# Fitting an antibody to the mixed surface of MoaD

How can one binder cover greasy side chains while also satisfying the charged and polar groups around them? That is the problem on the molybdopterin synthase subunit MoaD from Rhodospirillales, where strands bearing hydrophobic residues run between loops carrying acidic, basic and hydroxyl groups. All structures and outcomes here are predictions from a structural model, plausible but untested.

Target sequence: MARVSFTSHLRKVAPTEAVHIAAGNLGNALEPVFARYPKLRGYVVDEQNRLRKHVVIFLNGERLAAADWPSHLVDEDDEIHVLQALSGG

Starting antibody Fv: VH: EVKLEESGGGLVQPGGSMKLSCATSGFKLKSYPMDWVRQSPEKGLEWVAEIQPEKHGGATYYAESVKGRFTISRDDSKRRVYLQMNTLRAEDTGIYYCTGHLPFFNYLKYWGQGTLVTVSA VL: DVVMTQTPLSLPVSLGNQASISCRSSQSLLDSDGETNLHWYLQKPGQSPKLLIYKVSELDSGVPDRFSGSGSGTDFTLKISRVEAEDLGVYFCSQSLDHRPTFGSGTKLEIK

In silico complex, binder last:
């Protein structure tokens, strides 16, 4: 299993602890999380499933290019952070 | 579950040598810069050394107090990090923690339980 | 090296009361990417340090909302809005501006 953590600034709508997700495409891996936290999706992606401008995803500490969402592959023991960028980073 | 387990500590005389080992699991070690941090009553928490991932050049960095005497190394295939300590001094006494930090974030996220090193005549 | 100065060194508190810990750095912790590299760790009795707050104000996963961090430049504060028994231990601030992180001397939070 991989792990995903969300910025503490979204705790009203997001998990407060790291959540285990399956290996595979990141978009598919996050669908169960969005299903459990229905308001969270709108804070992370727009209606075209593109990352919101201020949202940044890190994979093992390295920023994921927004174009690689949601197709990027997630492996066993990967660590993912979904954070907010300050002033574009 | 992320785990870091230090071993190899114990009692050693001044001038002696000791090698610490850190066994890791539950995270992609090869992607993480890894560190050693020590703790003593006199100096509190003191960073000792860092080793970058091999894919980022494997650079090493040392506290001035240990430079030239200590060598940090990693074996990603065995999921281990090491600290070779030579020419040990009384002020090297302390609990040694294996730690890991994420690139960009730069905080020490994962900590082992520590291994005690005592340098005494 | 960047010197980290914590106050107080000991903080007795009654359960349910607020606690506030100050950390001051000898130089600005703002990096070229606009991130402030100030972190807080908690070491509970008999345990290793554990990350609590990173980059001034981001709570690590699983850290309760009664914790908060604030500050900028060289002056930083950790607050606990309602202290619980599980919060007892030694709090360390740390900077990681470069490859040479340094730590404050610690603040021991204990029951009055």
């Amino acid at each position: 299993m991989a792990r995903v953590s969300f910025t503490s600034h979204l705790r009203k709508v997001a998990p407060t602890e790291a959540v285990h997700i399956a290996a595979g495409n990141l978009g598919n891996a996050l669908e169960p999380v969005f299903a459990r936290y229905p308001k969270l999706r709108g804070y992370v992606v727009d209606e075209q499933n593109r990352l919101r401008k201020h949202v940044v995803i890190f994979l093992n500490g390295e920023r994921l290019a927004a174009a690689d969402w949601p197709s990027h592959l997630v492996d066993e023991d990967d660590e993912i952070h979904v954070l907010q960028a300050l002033s574009g980073g | 579950e992320v785990k870091l387990e230090e071993s190899g500590g114990g009692l050693v005389q001044p001038g002696g040598s000791m090698k610490l080992s850190c066994a890791t699991s539950g995270f992609k070690l090869k992607s993480y810069p890894m560190d050693w941090v020590r703790q003593s009553p006199e100096k509190g928490l003191e960073w000792v050394a860092e080793i970058q991932p091999e894919k980022h050049g494997g650079a090493t960095y040392y506290a001035e107090s240990v430079k030239g005497r200590f060598t940090i190394s990693r074996d990603d295939s065995k999921r281990r990090v090491y600290l070779q300590m030579n020419t040990l001094r009384a002020e090297d006494t302390g609990i040694y923690y294996c730690t890991g930090h994420l690139p960009f974030f730069n905080y020490l996220k994962y900590w082992g339980q520590g291994t005690l090193v005592t340098v005494s005549a | 090296d960047v010197v980290m100065t914590q106050t107080p060194l000991s903080l007795p508190v009654s359960l349910g009361n607020q606690a506030s810990i100050s950390c001051r750095s000898s130089q600005s912790l703002l990096d070229s990417d606009g991130e402030t590299n100030l972190h807080w760790y908690l070491q509970k009795p008999g345990q290793s340090p554990k990350l609590l707050i990173y980059k001034v104000s981001e709570l690590d996963s699983g850290v309760p909302d009664r914790f908060s961090g604030s500050g900028s430049g060289t002056d930083f504060t950790l607050k606990i809005s309602r202290v619980e028994a599980e919060d007892l231990g030694v709090y360390f601030c740390s900077q990681s501006l470069d490859h040479r992180p340094t730590f404050g001397s610690g603040t021991k939070l204990e029951i009055k």

Binder residues are marked HC (heavy chain) or LC (light chain), and unmarked residues belong to the target. Numbering runs sequentially along each chain. Each mutant is made from, and compared with, the working design, meaning the best so far.

## The strand face and the loops beside it

What follows from HC F105->Y with HC K109->E? HC F105 rests on F58, G61, H81 and L83, while HC K109 grazes E79. The mutant ranks lower. The tyrosine keeps only L83, and the glutamate puts a negative charge beside E79. Poorer packing, repulsion or both could be responsible.

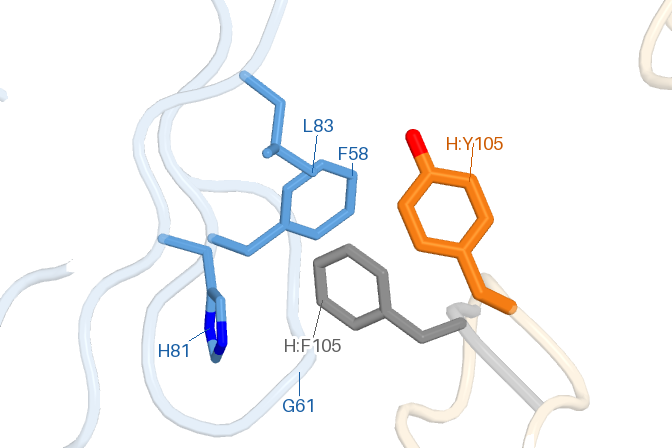
HC F105->Y near F58, G61, H81 and L83, with the old side chain gray, the new one orange and target residues blue. Dashes in these pictures mark polar contacts in a single prediction; some don't hold up in repeat predictions, and the text doesn't count them.

How does HC F27->W fare, at a position that only brushes R3 and D77? Computed binding goes down. Tryptophan brushes D77 alone, and HC S31 leaves N60, although other contacts form. The larger ring may nudge its loop out of place.

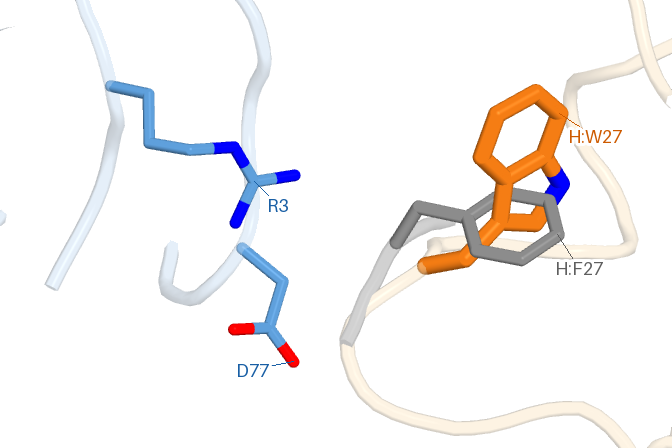
HC F27->W beside R3 and D77.

What about LC Y54->N, at a framework tyrosine lightly touching H81 and L83? The rank is about the same, and the substitution is not kept. Asparagine makes no lasting contact, suggesting that the ring contributes little.

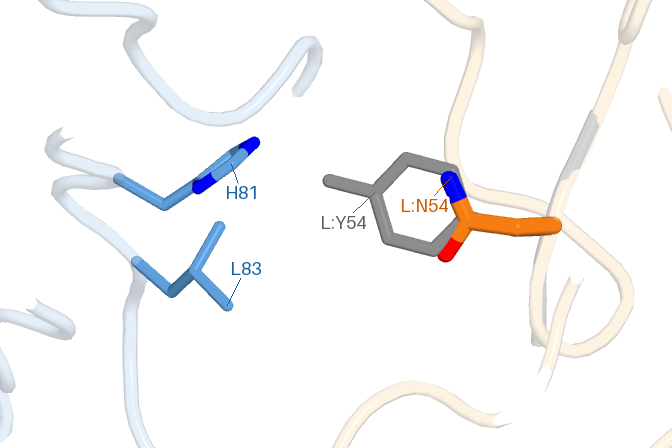
LC Y54->N beside H81 and L83.

What happens when HC K28->R joins LC L59->P? The lysine forms salt bridges with D75 and D78 and lies against D77. The leucine packs against S8 and R11, and its backbone hydrogen-bonds to S8. The predicted effect is strongly negative. Arginine keeps the salt bridges but not the D77 contact. Proline, which has no backbone NH, loses the S8 hydrogen bond and the R11 contact, and the bonds from LC D60 to R11 and LC S61 to S5 also go. Disruption of this LC loop is a plausible cause, though neither substitution is tested alone.

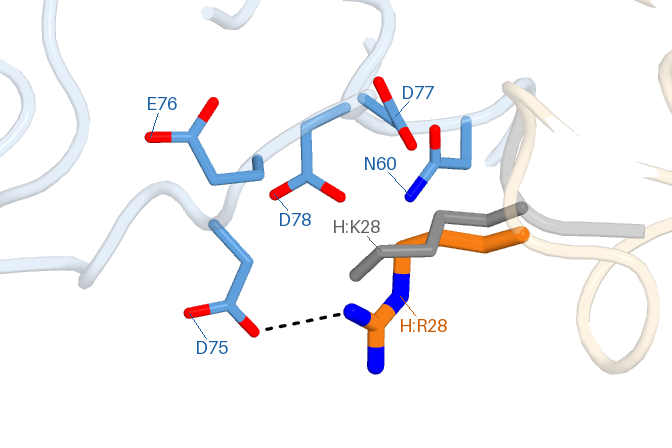
HC K28->R among D75, D77 and D78.

## Around N60, G61 and the strands

What comes of HC Y32->V with HC P33->M? The tyrosine lies on N60 and hydrogen-bonds to E79, while the proline has no stable target contact. The mutant ranks higher and becomes the working design. Neither new side chain holds on to the target, but HC L102 now reaches E79. The benefit may be indirect, through resettling of the HC loops.

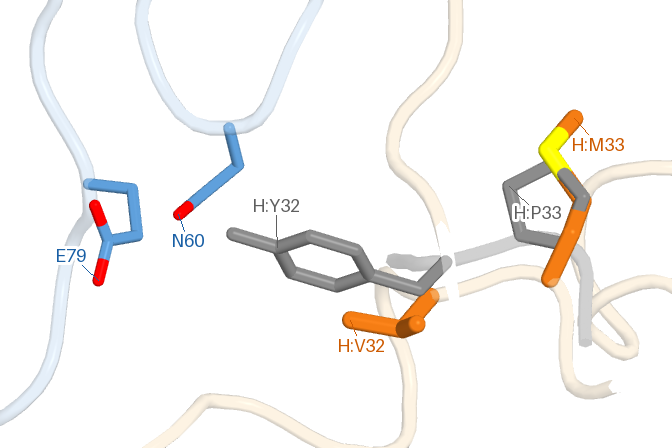
HC Y32->V and HC P33->M near N60 and E79.

Does HC F104->Y matter, where the ring sits against F58? Computed binding is essentially unchanged, so phenylalanine stays. Tyrosine packs the same way, apparently with room for its hydroxyl, and LC E58 gains a hydrogen bond to H9.

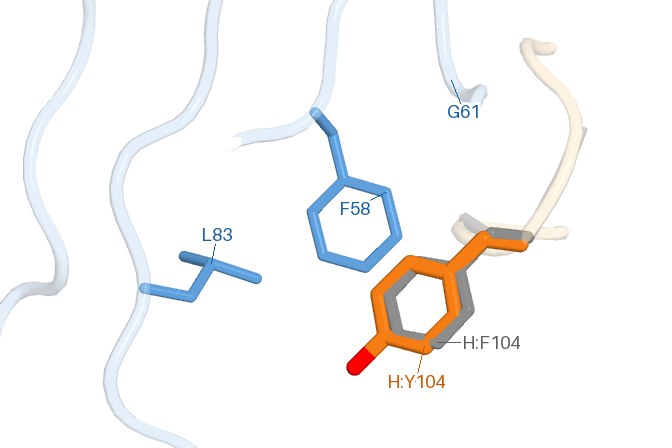
HC F104->Y near F58, G61 and L83.

How do HC L102->Y and LC L59->D do together? The first leucine touches N60 and E79, the second S8 and R11. The pair is expected to hurt. Tyrosine adds contact with G61 and aspartate forms a salt bridge with R11, but the backbones of LC D60 and LC V63 lose their hydrogen bonds to R11. The new bridge may draw the arginine away from those partners, although the tyrosine could also be at fault.

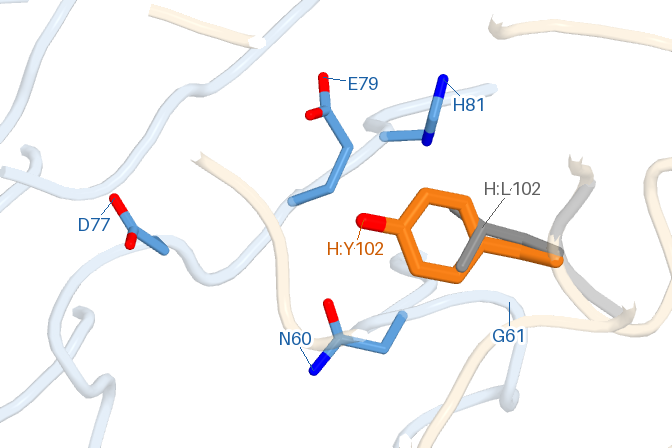
HC L102->Y near N60, G61 and E79.

What is the effect of HC G26->S with HC F105->L? The glycine backbone hydrogen-bonds to R3, and the phenylalanine covers F58, G61, H81 and L83. This mutant ranks far lower. The model cannot place it reliably on the target, so there are no contacts to interpret. Reduced backbone freedom and the loss of a ring are both possible causes.

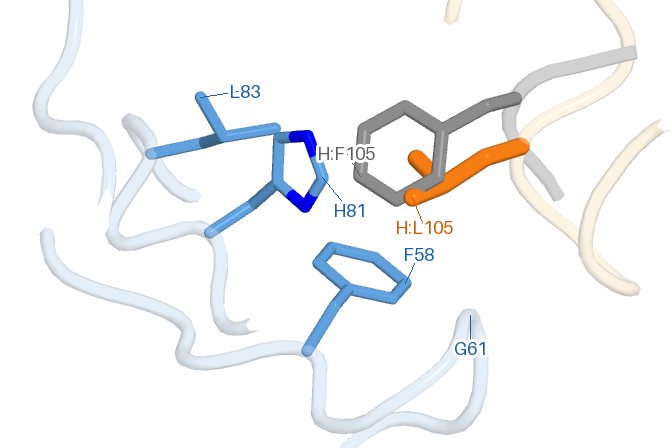
HC F105->L near F58, G61, H81 and L83.

And HC F27->Y with HC Y107->F? The old rings only skim the target, the first at R3 and D77, the second at H81. The predicted effect is neutral, and neither is adopted. The new tyrosine skims the same residues while the new phenylalanine loses touch, so hydroxyls seem to matter little here.

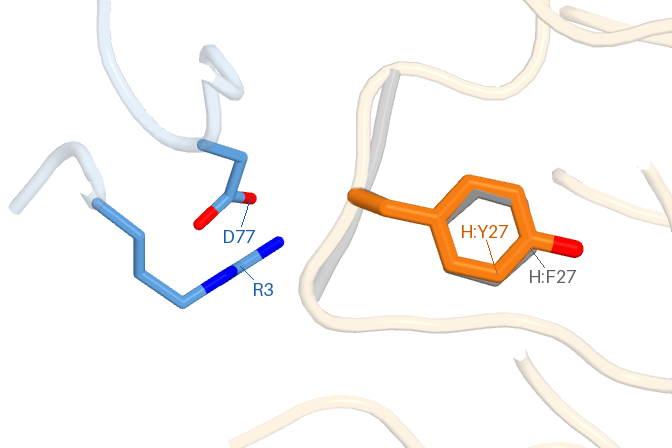
HC F27->Y beside R3 and D77.

What do HC P53->K and HC L102->F bring? The proline makes no regular contact, and the leucine lies against N60 and E79. Computed binding goes up, and both enter the working design. Lysine forms a salt bridge with E62, while phenylalanine covers N60, G61 and E79. A complementary charge and a broader packing surface could each help, but their shares are unknown.

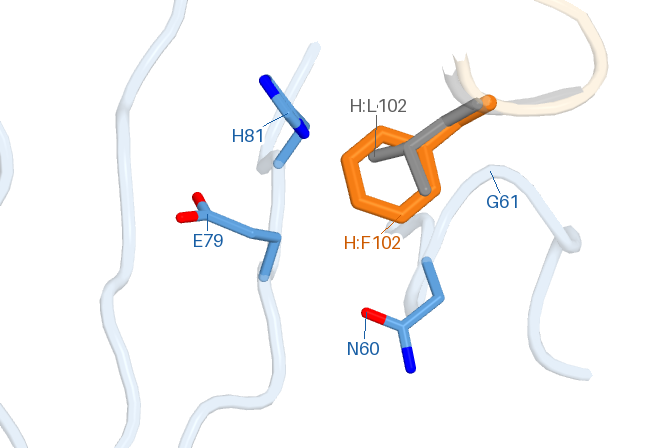
HC L102->F near N60, G61 and E79.

## The rim near H81 and L86

Does anything change with LC E35->N, at a residue with no firm target contact? The rank holds roughly level, and glutamate is retained. Asparagine settles against L86, but a small polar group probably gains little from a leucine.

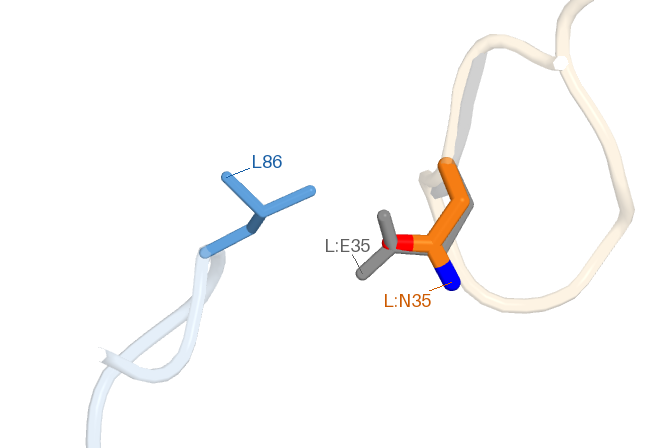
LC E35->N beside L86.

What about HC Y107->H, where tyrosine just reaches H81? It is expected to help, and is carried forward. Histidine has no persistent target contact. HC Y110 now packs against E79, but it also does so in the HC F27->W and LC Y54->N mutants, so the contacts do not explain the gain.

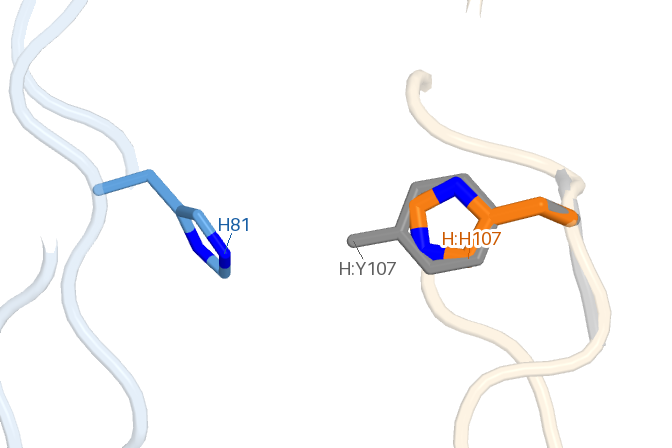
HC Y107->H beside H81.

## The HC loops and the second LC loop

Where does HC G26->F with LC E35->G lead? The glycine bonds to R3 through its backbone, and the glutamate at most grazes G89. The mutant ranks lower. The R3 bond disappears, the new ring merely brushes D77, and HC K28 packs less against D75. The new LC glycine just reaches L86. A side chain at HC 26 may distort the loop, though the LC substitution could contribute.

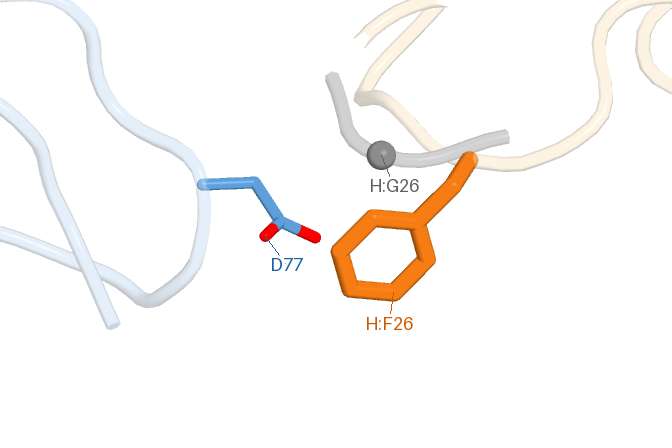
HC G26->F beside D77.

How does HC K28->I combine with HC F102->V? The lysine pairs with D75 and D78, and the ring lies on N60 and E79. Computed binding falls sharply, and no dependable binding arrangement emerges. Isoleucine cannot form salt bridges and valine covers less surface, so either could undermine the interface.

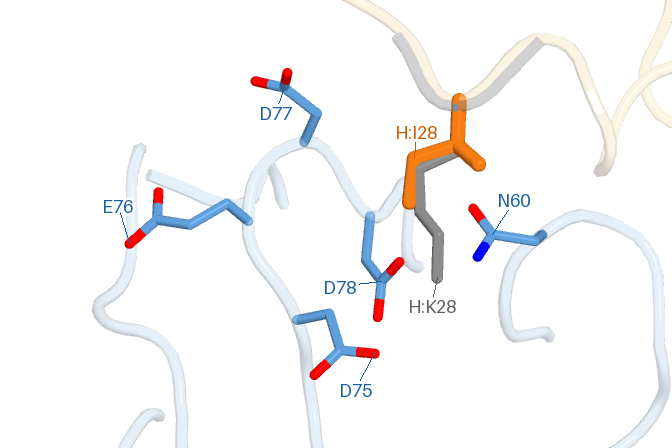
HC K28->I among D75, D77 and D78.

What about HC G26->L with HC F102->P, replacing the glycine bonded to R3 and the ring on N60 and E79? The predicted effect is heavily negative. The placement is too uncertain to read contacts from. Both substitutions restrict the backbone, which may alter the shapes of their loops.

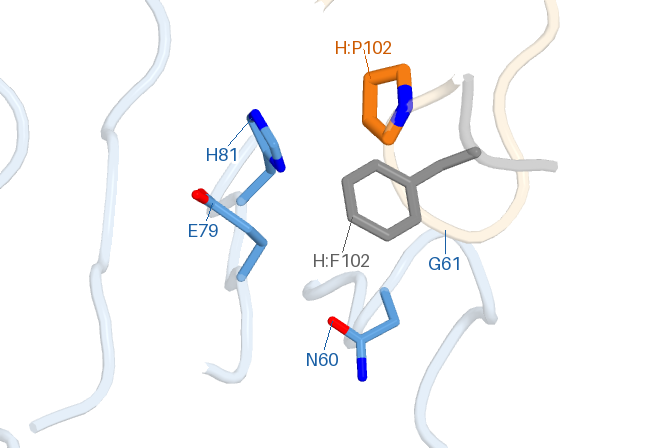
HC F102->P, laid onto the working design's pose, near N60, G61 and E79.

What does HC F105->L do alone, given the ring's contacts with F58, G61, H81 and L83? The mutant ranks lower. Leucine keeps the others but misses L83, suggesting that it is too small to span the patch. The drop is milder than when HC G26->S accompanies it, which hints that the serine also costs something, although the working design has since changed.

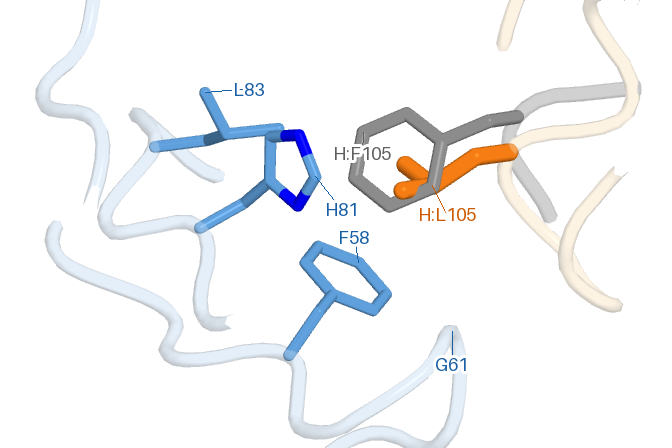
HC F105->L against F58, G61, H81 and L83.

What results from LC D60->T with LC S61->K? The aspartate's backbone bonds to R11, while the serine hydrogen-bonds to S5 and nestles against E17 and A18. The pair is expected to hurt badly. Threonine loses contact, lysine only skims E17 and H20, and the antibody shifts, gaining contacts at N60 and E62 but breaking the bonds from HC G26 to R3 and HC Y110 to E79. Lysine may be too long for the serine's niche, and the lost negative charge near R11 may also count.

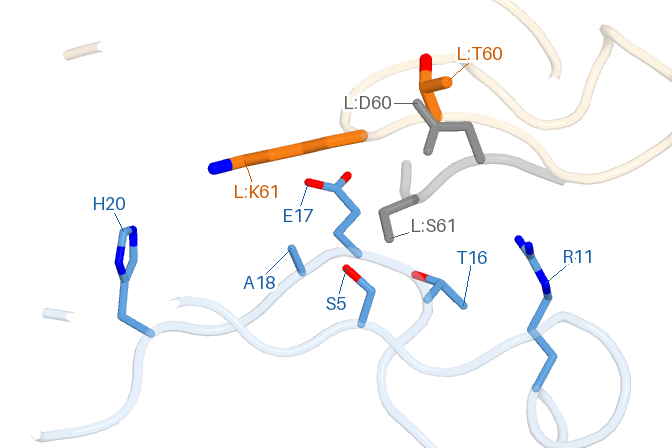
LC D60->T and LC S61->K near S5, R11, E17, A18 and H20.

## What MoaD wants from a binder

The best design carries HC Y32->V, HC P33->M, HC P53->K, HC L102->F and HC Y107->H. It ranks far higher than the start, and its interface is predicted with confidence.

Its sequence: VH: EVKLEESGGGLVQPGGSMKLSCATSGFKLKSVMMDWVRQSPEKGLEWVAEIQKEKHGGATYYAESVKGRFTISRDDSKRRVYLQMNTLRAEDTGIYYCTGHFPFFNHLKYWGQGTLVTVSA VL: DVVMTQTPLSLPVSLGNQASISCRSSQSLLDSDGETNLHWYLQKPGQSPKLLIYKVSELDSGVPDRFSGSGSGTDFTLKISRVEAEDLGVYFCSQSLDHRPTFGSGTKLEIK

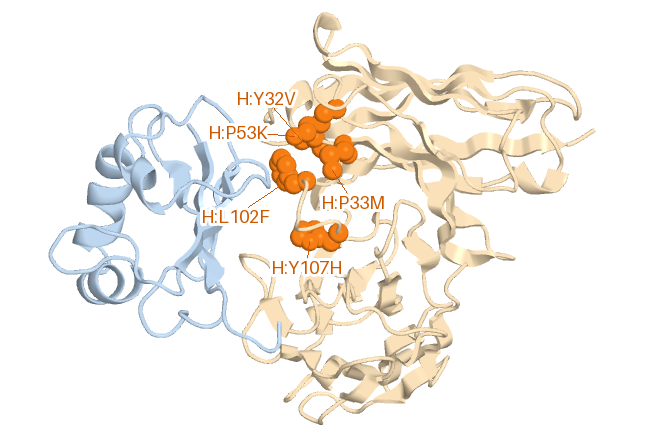
The final complex, with the target pale blue, the binder pale orange and side chains that differ from the start as orange spheres.

The predictions favor aromatic cover on the strand face: phenylalanine at HC 105 over F58, G61, H81 and L83, phenylalanine or tyrosine at HC 104 against F58, and probably phenylalanine at HC 102 over N60 and E79. Around that patch they favor matched polar groups, with HC K28 meeting D75 and D78, HC K53 meeting E62, HC Y110 bonding to E79, and LC D65 pairing with R11.

They also favor preserving backbone hydrogen bonds, both from HC G26 to R3 and from the stretch between LC L59 and LC V63 to S8, R11 and T16. In that region, LC E58 bonds to T7, S8 and H9, and the small LC S61 fits beside S5.

The clearest things to avoid are leucine at HC 105 and tryptophan at HC 27. Paired substitutions also warn, less directly, against replacing HC G26 or HC K28, shrinking HC 102, putting an acid beside E79, or disturbing LC 59 to 61.